# Minibinder substitutions against a STAS/SEC14 domain-containing protein

The target was a STAS/SEC14 domain-containing protein from Comamonadaceae.

Target sequence: MSFDIAVHDEAQLTRVAVTGRVTLGQLASLMQVLQVDSRAWPHEFVLLDFSGIEDRFPATEKELLGHVARCRLLGRRVTVRWPADAPHA

Starting binder: EEEEDEEEVEILAEEARARREKLIRLAAEYFKDDPDGLDLFFHLLKIIIARRIKRAKNNPAAALESVITLLRQFIEFLEQLKRERRAQ

Structure prediction before any mutation:
């Protein structure tokens, strides 16, 4: 089981990209760890880019995780991007 | 050529190593029943440290100061999580 994480400083935001296989618990733990590092981030805006993970989660769990992210990164404006639902193409 | 800067860097490097060793012990203890959590923690920590070093550009003392600060913050973070777990 493996995943990859990248943290990029873009022009107006910090982007944290996660790809591969990951559990909701791991994503929640990621936010706890990011909370520590985020004290030094230069941008108000944060994108948690989970569009490249292989796992899919129910909408209620995604909403809960979004709430956790905003609580852990308090003082930042956090957007969470999830993978698209199963595409028809 | 061998300036006082080399001595300062060596002192900072020794401090960073000591704090890293403590952080490794604390993380191993906290995540002893959660190997996936431990793996995520060290993976992310490595990425974050690399970013701090890159941000310092070619100033090794500044890089070490930033890493020491980060390691101290993560030690405090794990100690707080351990206290919260026991306050259960």
């Amino acid at each position: 089981m493996s995943f990859d994480i990248a943290v990029h400083d873009e022009a107006q935001l910090t982007r944290v990209a996660v790809t591969g296989r990951v559990t909701l618990g791991q994503l929640a733990s990621l936010m706890q760890v990011l909370q520590v590092d985020s004290r030094a981030w230069p941008h108000e805006f944060v994108l948690l880019d989970f569009s490249g993970i292989e796992d899919r989660f129910p909408a209620t769990e995604k909403e809960l995780l979004g709430h956790v992210a905003r609580c852990r990164l308090l003082g930042r404006r956090v957007t969470v991007r999830w993978p698209a639902d199963a595409p028809h193409a | 050529e061998e300036e006082e800067d080399e001595e300062e860097v060596e002192i900072l490097a020794e401090e960073a190593r000591a704090r890293r060793e403590k952080l490794i012990r604390l993380a191993a203890e906290y995540f002893k029943d959660d190997p996936d959590g431990l793996d995520l923690f060290f993976h992310l920590l490595k990425i974050i440290i690399a970013r701090r070093i890159k941000r310092a550009k070619n100033n090794p003392a500044a890089a070490l100061e930033s890493v020491i600060t980060l390691l101290r913050q993560f030690i405090e973070f794990l100690e707080q999580l351990k206290r919260e777990r026991r306050a259960q």

Every structure and binding outcome below came from computational prediction, with nothing measured.

## Binder helix 2 and the hydrophobic patch

The first candidate changed leucine 40 to glutamine, leucine 44 to tyrosine and arginine 55 to methionine, and ranked far worse than the starting design. No reliable complex was predicted. Both leucines sat on helix 2, Leu40 against target Phe3, Gln26, Ser29 and Leu30, and Leu44 against target Ile5, Leu30, Val33 and Leu34. This largely greasy surface probably suited neither an amide nor a bulky phenol.

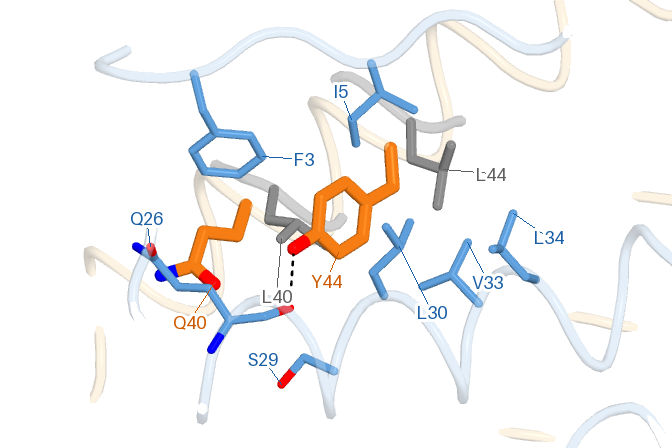
Leucine 44 to tyrosine and leucine 40 to glutamine, with old side chains gray, new ones orange and target residues, including Phe3, Ile5 and Leu30, blue. Only one of the repeated predictions is pictured each time, with dashes for its possible hydrogen bonds; the text counts only contacts that most of the models share.

Changing leucine 44 to isoleucine, arginine 52 to asparagine and phenylalanine 74 to tyrosine also ranked far worse, leaving the binding mode uncertain. Isoleucine branches closer to the backbone than leucine, asparagine could not replace Arg52's salt bridge to target Asp37, and tyrosine added a hydroxyl where Phe74 had met target Val33 and Val36. Any of these could have mattered.

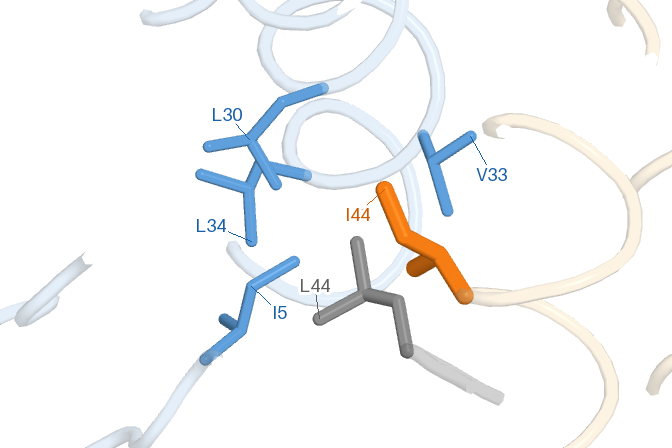
Leucine 44 to isoleucine, with target Ile5, Leu30, Val33 and Leu34.

## Binder helix 3 and the target's helical face

Arginine 52 to tyrosine with phenylalanine 77 to leucine was predicted to impair binding severely. The model could not place this candidate with confidence. Phe77, on helix 3, had rested on target Gln32 and Val36, and leucine at least remained hydrophobic, whereas tyrosine gave up the charge that paired with target Asp37.

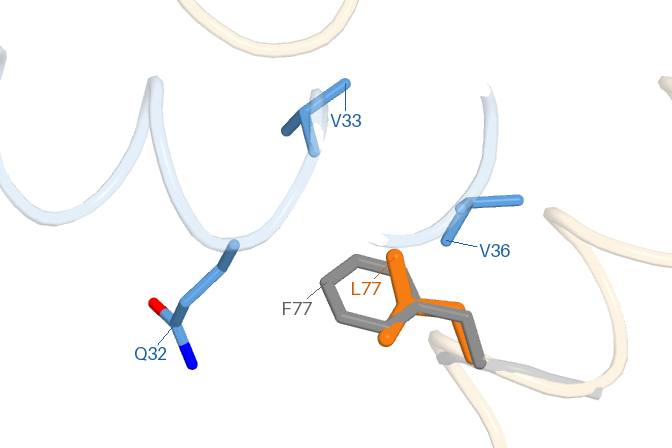
Phenylalanine 77 to leucine, laid onto the earlier design's pose, with target Gln32, Val33 and Val36.

The next candidate, leucine 40 to tyrosine plus phenylalanine 74 to tryptophan, was far less likely to bind, by the model. No dependable arrangement emerged. Both substitutions enlarged side chains already in contact with the target, so crowding was a plausible cause.

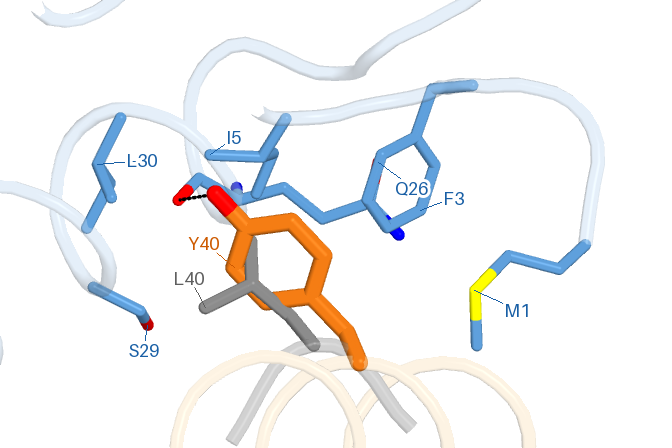
Leucine 40 to tyrosine, with target Phe3, Gln26, Ser29 and Leu30.

Isoleucine 47 to threonine, leucine 70 to phenylalanine and leucine 81 to methionine together left the ranking about unchanged. Leu70 had only grazed target Asp37, while the longer Phe70 packed against target Val36 and Asp37. Meanwhile, Thr47 gave up most of isoleucine's contact with target Ile5 and Val7, and Met81 lost a faint touch on target Gln32. Gains and losses may have cancelled, and the starting design remained the current lead.

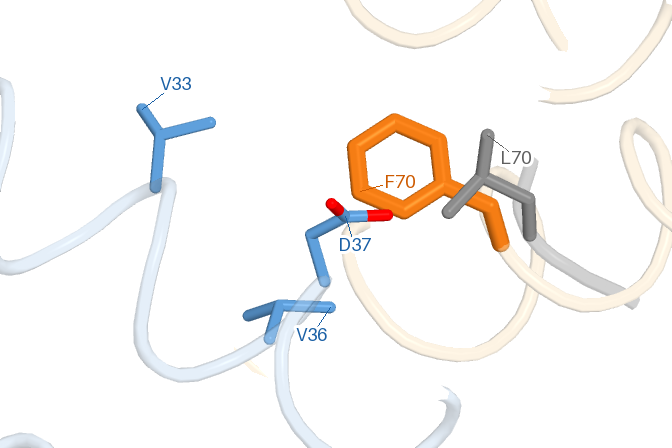
Leucine 70 to phenylalanine, with target Val33, Val36 and Asp37.

## Around target Asp9 and Asp37

A candidate carrying leucine 44 to arginine, arginine 51 to alanine and leucine 70 to aspartate ranked far worse. Its complex was too uncertain to interpret, but the old contacts suggested reasons. Binder Arg51 had lain against target Val7 and formed salt bridges with target Asp9 and Asp37, which alanine could not do. The other substitutions brought charge to the hydrophobic patch and an acid near target Asp37.

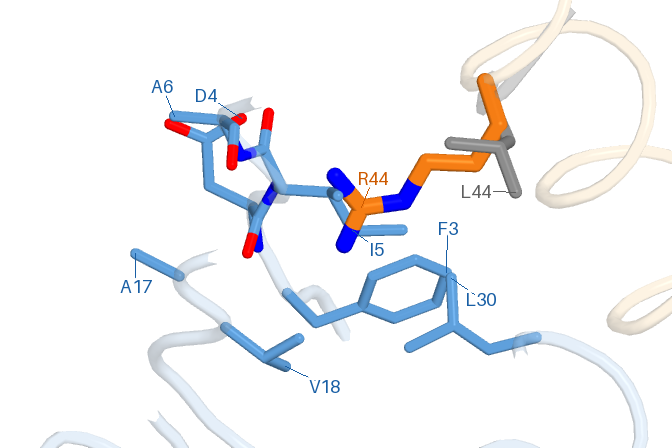
Leucine 44 to arginine, laid onto the earlier design's pose, with target Phe3, Ile5 and Leu30.

The model predicted much poorer binding for isoleucine 47 to methionine, arginine 51 to glutamine and leucine 70 to lysine. Again it found no trustworthy placement. Glutamine can hydrogen-bond but lacks the charge to pair with the target's aspartates, and a lysine nearby apparently could not rescue the combination.

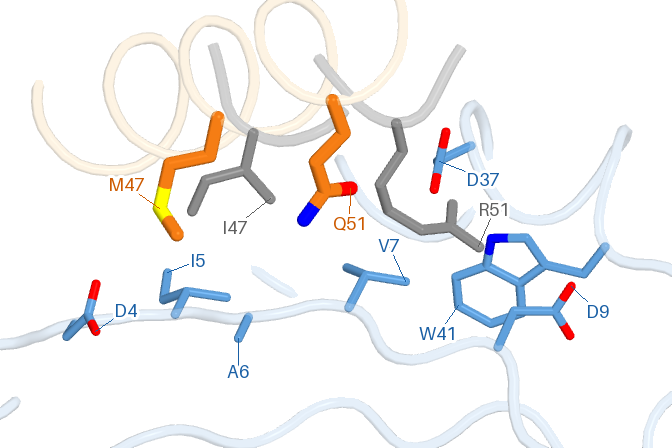
Arginine 51 to glutamine and isoleucine 47 to methionine, with target Ile5, Val7, Asp9 and Asp37.

## Beside the target's N-terminus

Aspartate 39 to glutamate with leucine 70 to valine ranked far better. On helix 2, Asp39 had merely brushed target Phe3. Glutamate, one methylene longer, packed against target Met1 and hydrogen-bonded to its backbone, and binder Leu40 now met Met1 too. Val70 made no consistent target contact, so the extra reach at 39 seemed the likelier explanation, though it was not tested alone. This candidate became the current lead.

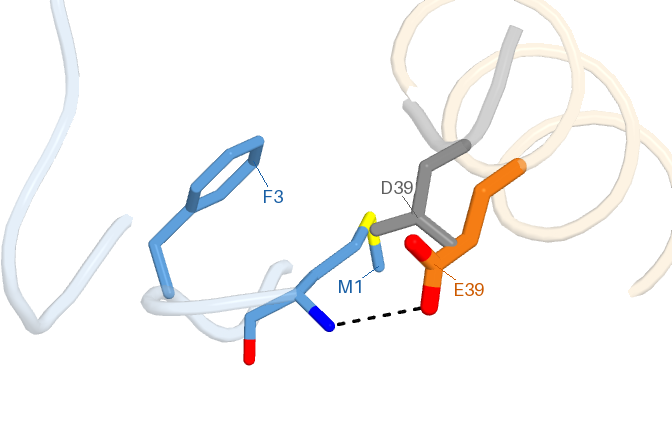
Aspartate 39 to glutamate, with target Met1 and Phe3.

Next came glutamate 39 to arginine and phenylalanine 41 to tyrosine, which ranked far below the current lead and yielded no credible complex. Arginine reversed the charge of the side chain that had engaged target Met1, perhaps unfavorably so near the amino terminus. Tyrosine added polarity where Phe41 had lightly touched target Val33.

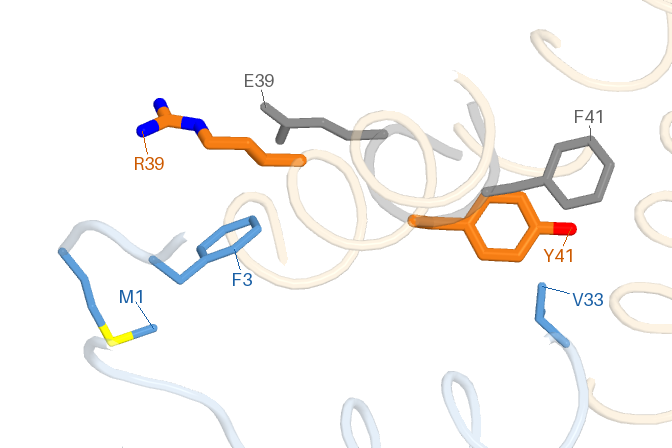
Glutamate 39 to arginine and phenylalanine 41 to tyrosine, with target Met1, Phe3 and Val33.

With leucine 40 to valine and arginine 55 to isoleucine, binding was much less likely, by the model. In the current lead, Leu40 had packed on target Met1 and Phe3. Val40 kept Phe3 and met target Gln26, Ser29 and Leu30, but it and binder His43 both lost Met1. Ile55 could not make arginine's hydrogen bond to the backbone of target Ala40. Those losses may have outweighed the new packing.

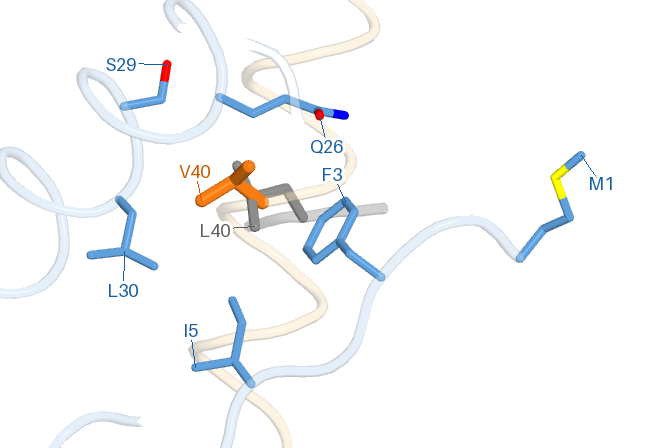
Leucine 40 to valine, with target Met1, Phe3, Gln26, Ser29 and Leu30.

Leucine 40 to glycine and isoleucine 47 to valine were together predicted to impair binding greatly, and the binder's position was unresolved. Glycine removed the side chain covering target Met1 and Phe3 and tends to destabilize helices, while valine offered less surface to target Ile5 and Val7.

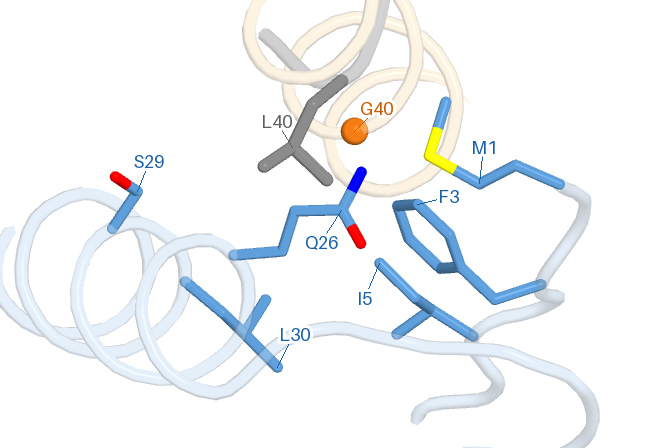
Leucine 40 to glycine, with target Met1, Phe3 and Leu30.

## Along the target helix from Gln26 to Asp37

Phenylalanine 31 to tyrosine with phenylalanine 74 to leucine ranked better. Position 31, on helix 1, had no stable target contact before or after. Leu74 kept target Val36 but released Val33, which binder Phe41 now packed against. Binder Leu44 regained target Leu34, and binder Arg51 hydrogen-bonded to the backbone of target Val7. The smaller residue at 74 may have let helix 2 settle more closely. Both substitutions passed into the current lead.

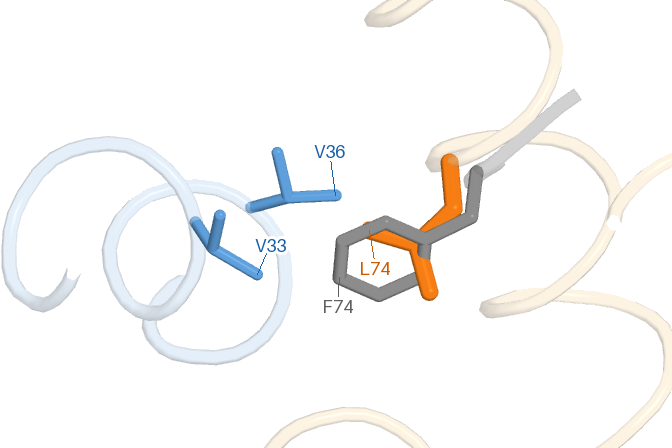
Phenylalanine 74 to leucine, with target Val33 and Val36.

The candidate with isoleucine 48 to alanine and arginine 52 to histidine ranked far worse, with no convincing docked structure. Ile48 had packed against target Leu34 and Asp37, which alanine would struggle to reach. Histidine, shorter than arginine and mostly neutral, was an unlikely salt-bridge partner for target Asp37.

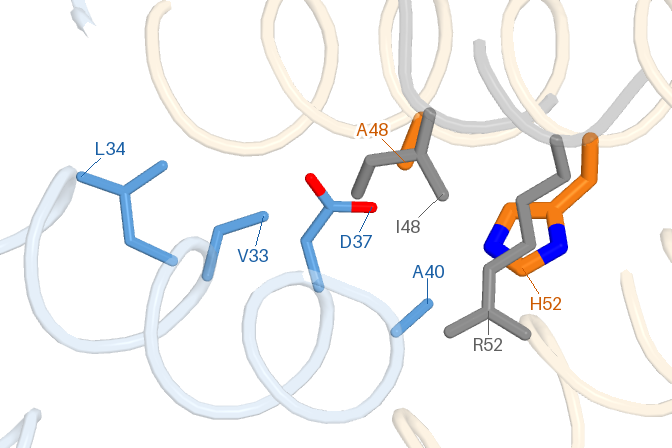
Isoleucine 48 to alanine and arginine 52 to histidine, with target Leu34 and Asp37.

Combining leucine 40 to phenylalanine, arginine 52 to serine and phenylalanine 77 to methionine made binding far less likely, by the model. Phe40 kept target Phe3 and exchanged Ser29 for Ile5, Gln26 and Leu30, while Met77 traded target Val36 for Val33. Ser52 lost the salt bridge to target Asp37. Binder Arg55 took it over but abandoned target Asp9, and binder Leu44 lost target Leu34. Broader contact at 40 apparently did not compensate.

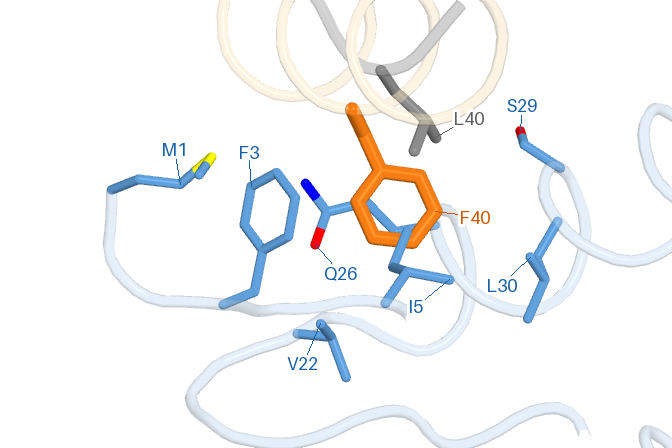
Leucine 40 to phenylalanine, with target Phe3, Ile5, Gln26 and Leu30.

Leucine 40 to glutamate, leucine 44 to lysine and glutamine 73 to glycine ranked far worse than the current lead. No reliable interface was predicted. Burying charges against target Phe3, Ile5 and Leu30 would probably be costly. Gln73 had only skimmed target Val36 and Arg39, though glycine could have loosened helix 3.

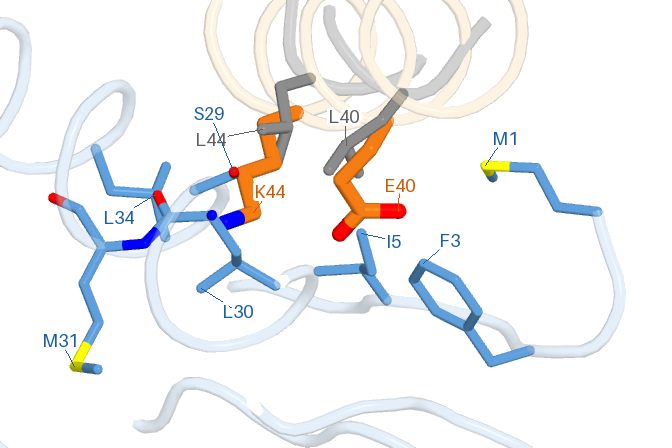
Leucine 40 to glutamate and leucine 44 to lysine, laid onto the earlier design's pose, with target Phe3, Ile5, Leu30 and Leu34.

Glycine 37 to alanine, valine 70 to phenylalanine and phenylalanine 77 to leucine were predicted to improve binding. Unlike the glycine, binder Ala37 made a backbone hydrogen bond to target Ser29, and alanine may also have steadied helix 2. Phe70 extended valine's contact with target Asp37 to Val33 and Val36, and Leu77 added target Gln35 to Gln32 and Val36. Binder Tyr31 now hydrogen-bonded to target Gln32, although binder Arg51 lost its bond to the target backbone. No single substitution could be credited, but Leu77's presence here suggested that its earlier poor showing owed more to losing Arg52. All three were kept.

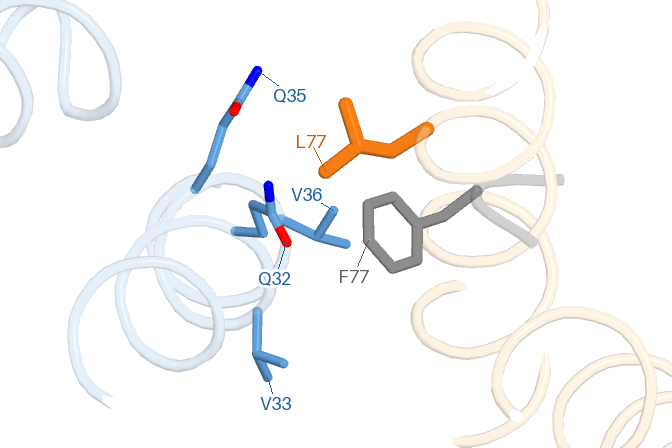
Phenylalanine 77 to leucine, with target Gln32, Gln35 and Val36.

## The whole interface

That candidate was the best overall, ranking far better than the start, with a confidently predicted interface. It carried binder Tyr31, Ala37, Glu39, Phe70, Leu74 and Leu77.

Final binder: EEEEDEEEVEILAEEARARREKLIRLAAEYYKDDPDALELFFHLLKIIIARRIKRAKNNPAAALESVITFLRQLIELLEQLKRERRAQ

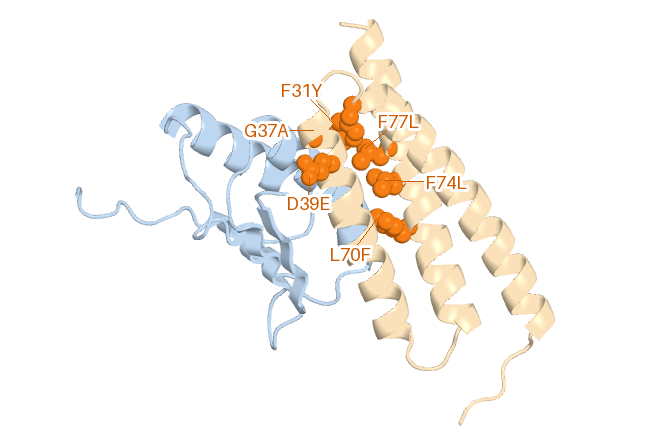
The final complex, with the target pale blue, the binder pale orange and side chains that differ from the start as orange spheres.

The predictions favored leucines at binder positions 40 and 44 over the target's Phe3, Ile5, Leu30, Val33 and Leu34, flanked by isoleucines at 47 and 48. They also favored arginines at binder 51, 52 and 55, facing target Asp9 and Asp37, and glutamate at binder 39 near the target's N-terminus. On helix 3, the preferred arrangement was Phe70 with leucines at 74 and 77, covering the target's helical face around Val36.

The predictions argued against charged, polar or reshaped side chains at binder 40 and 44, removing the charge at 51 or 52, and larger aromatics at 74. Because substitutions always came in groups, these preferences were inferences from recurring patterns.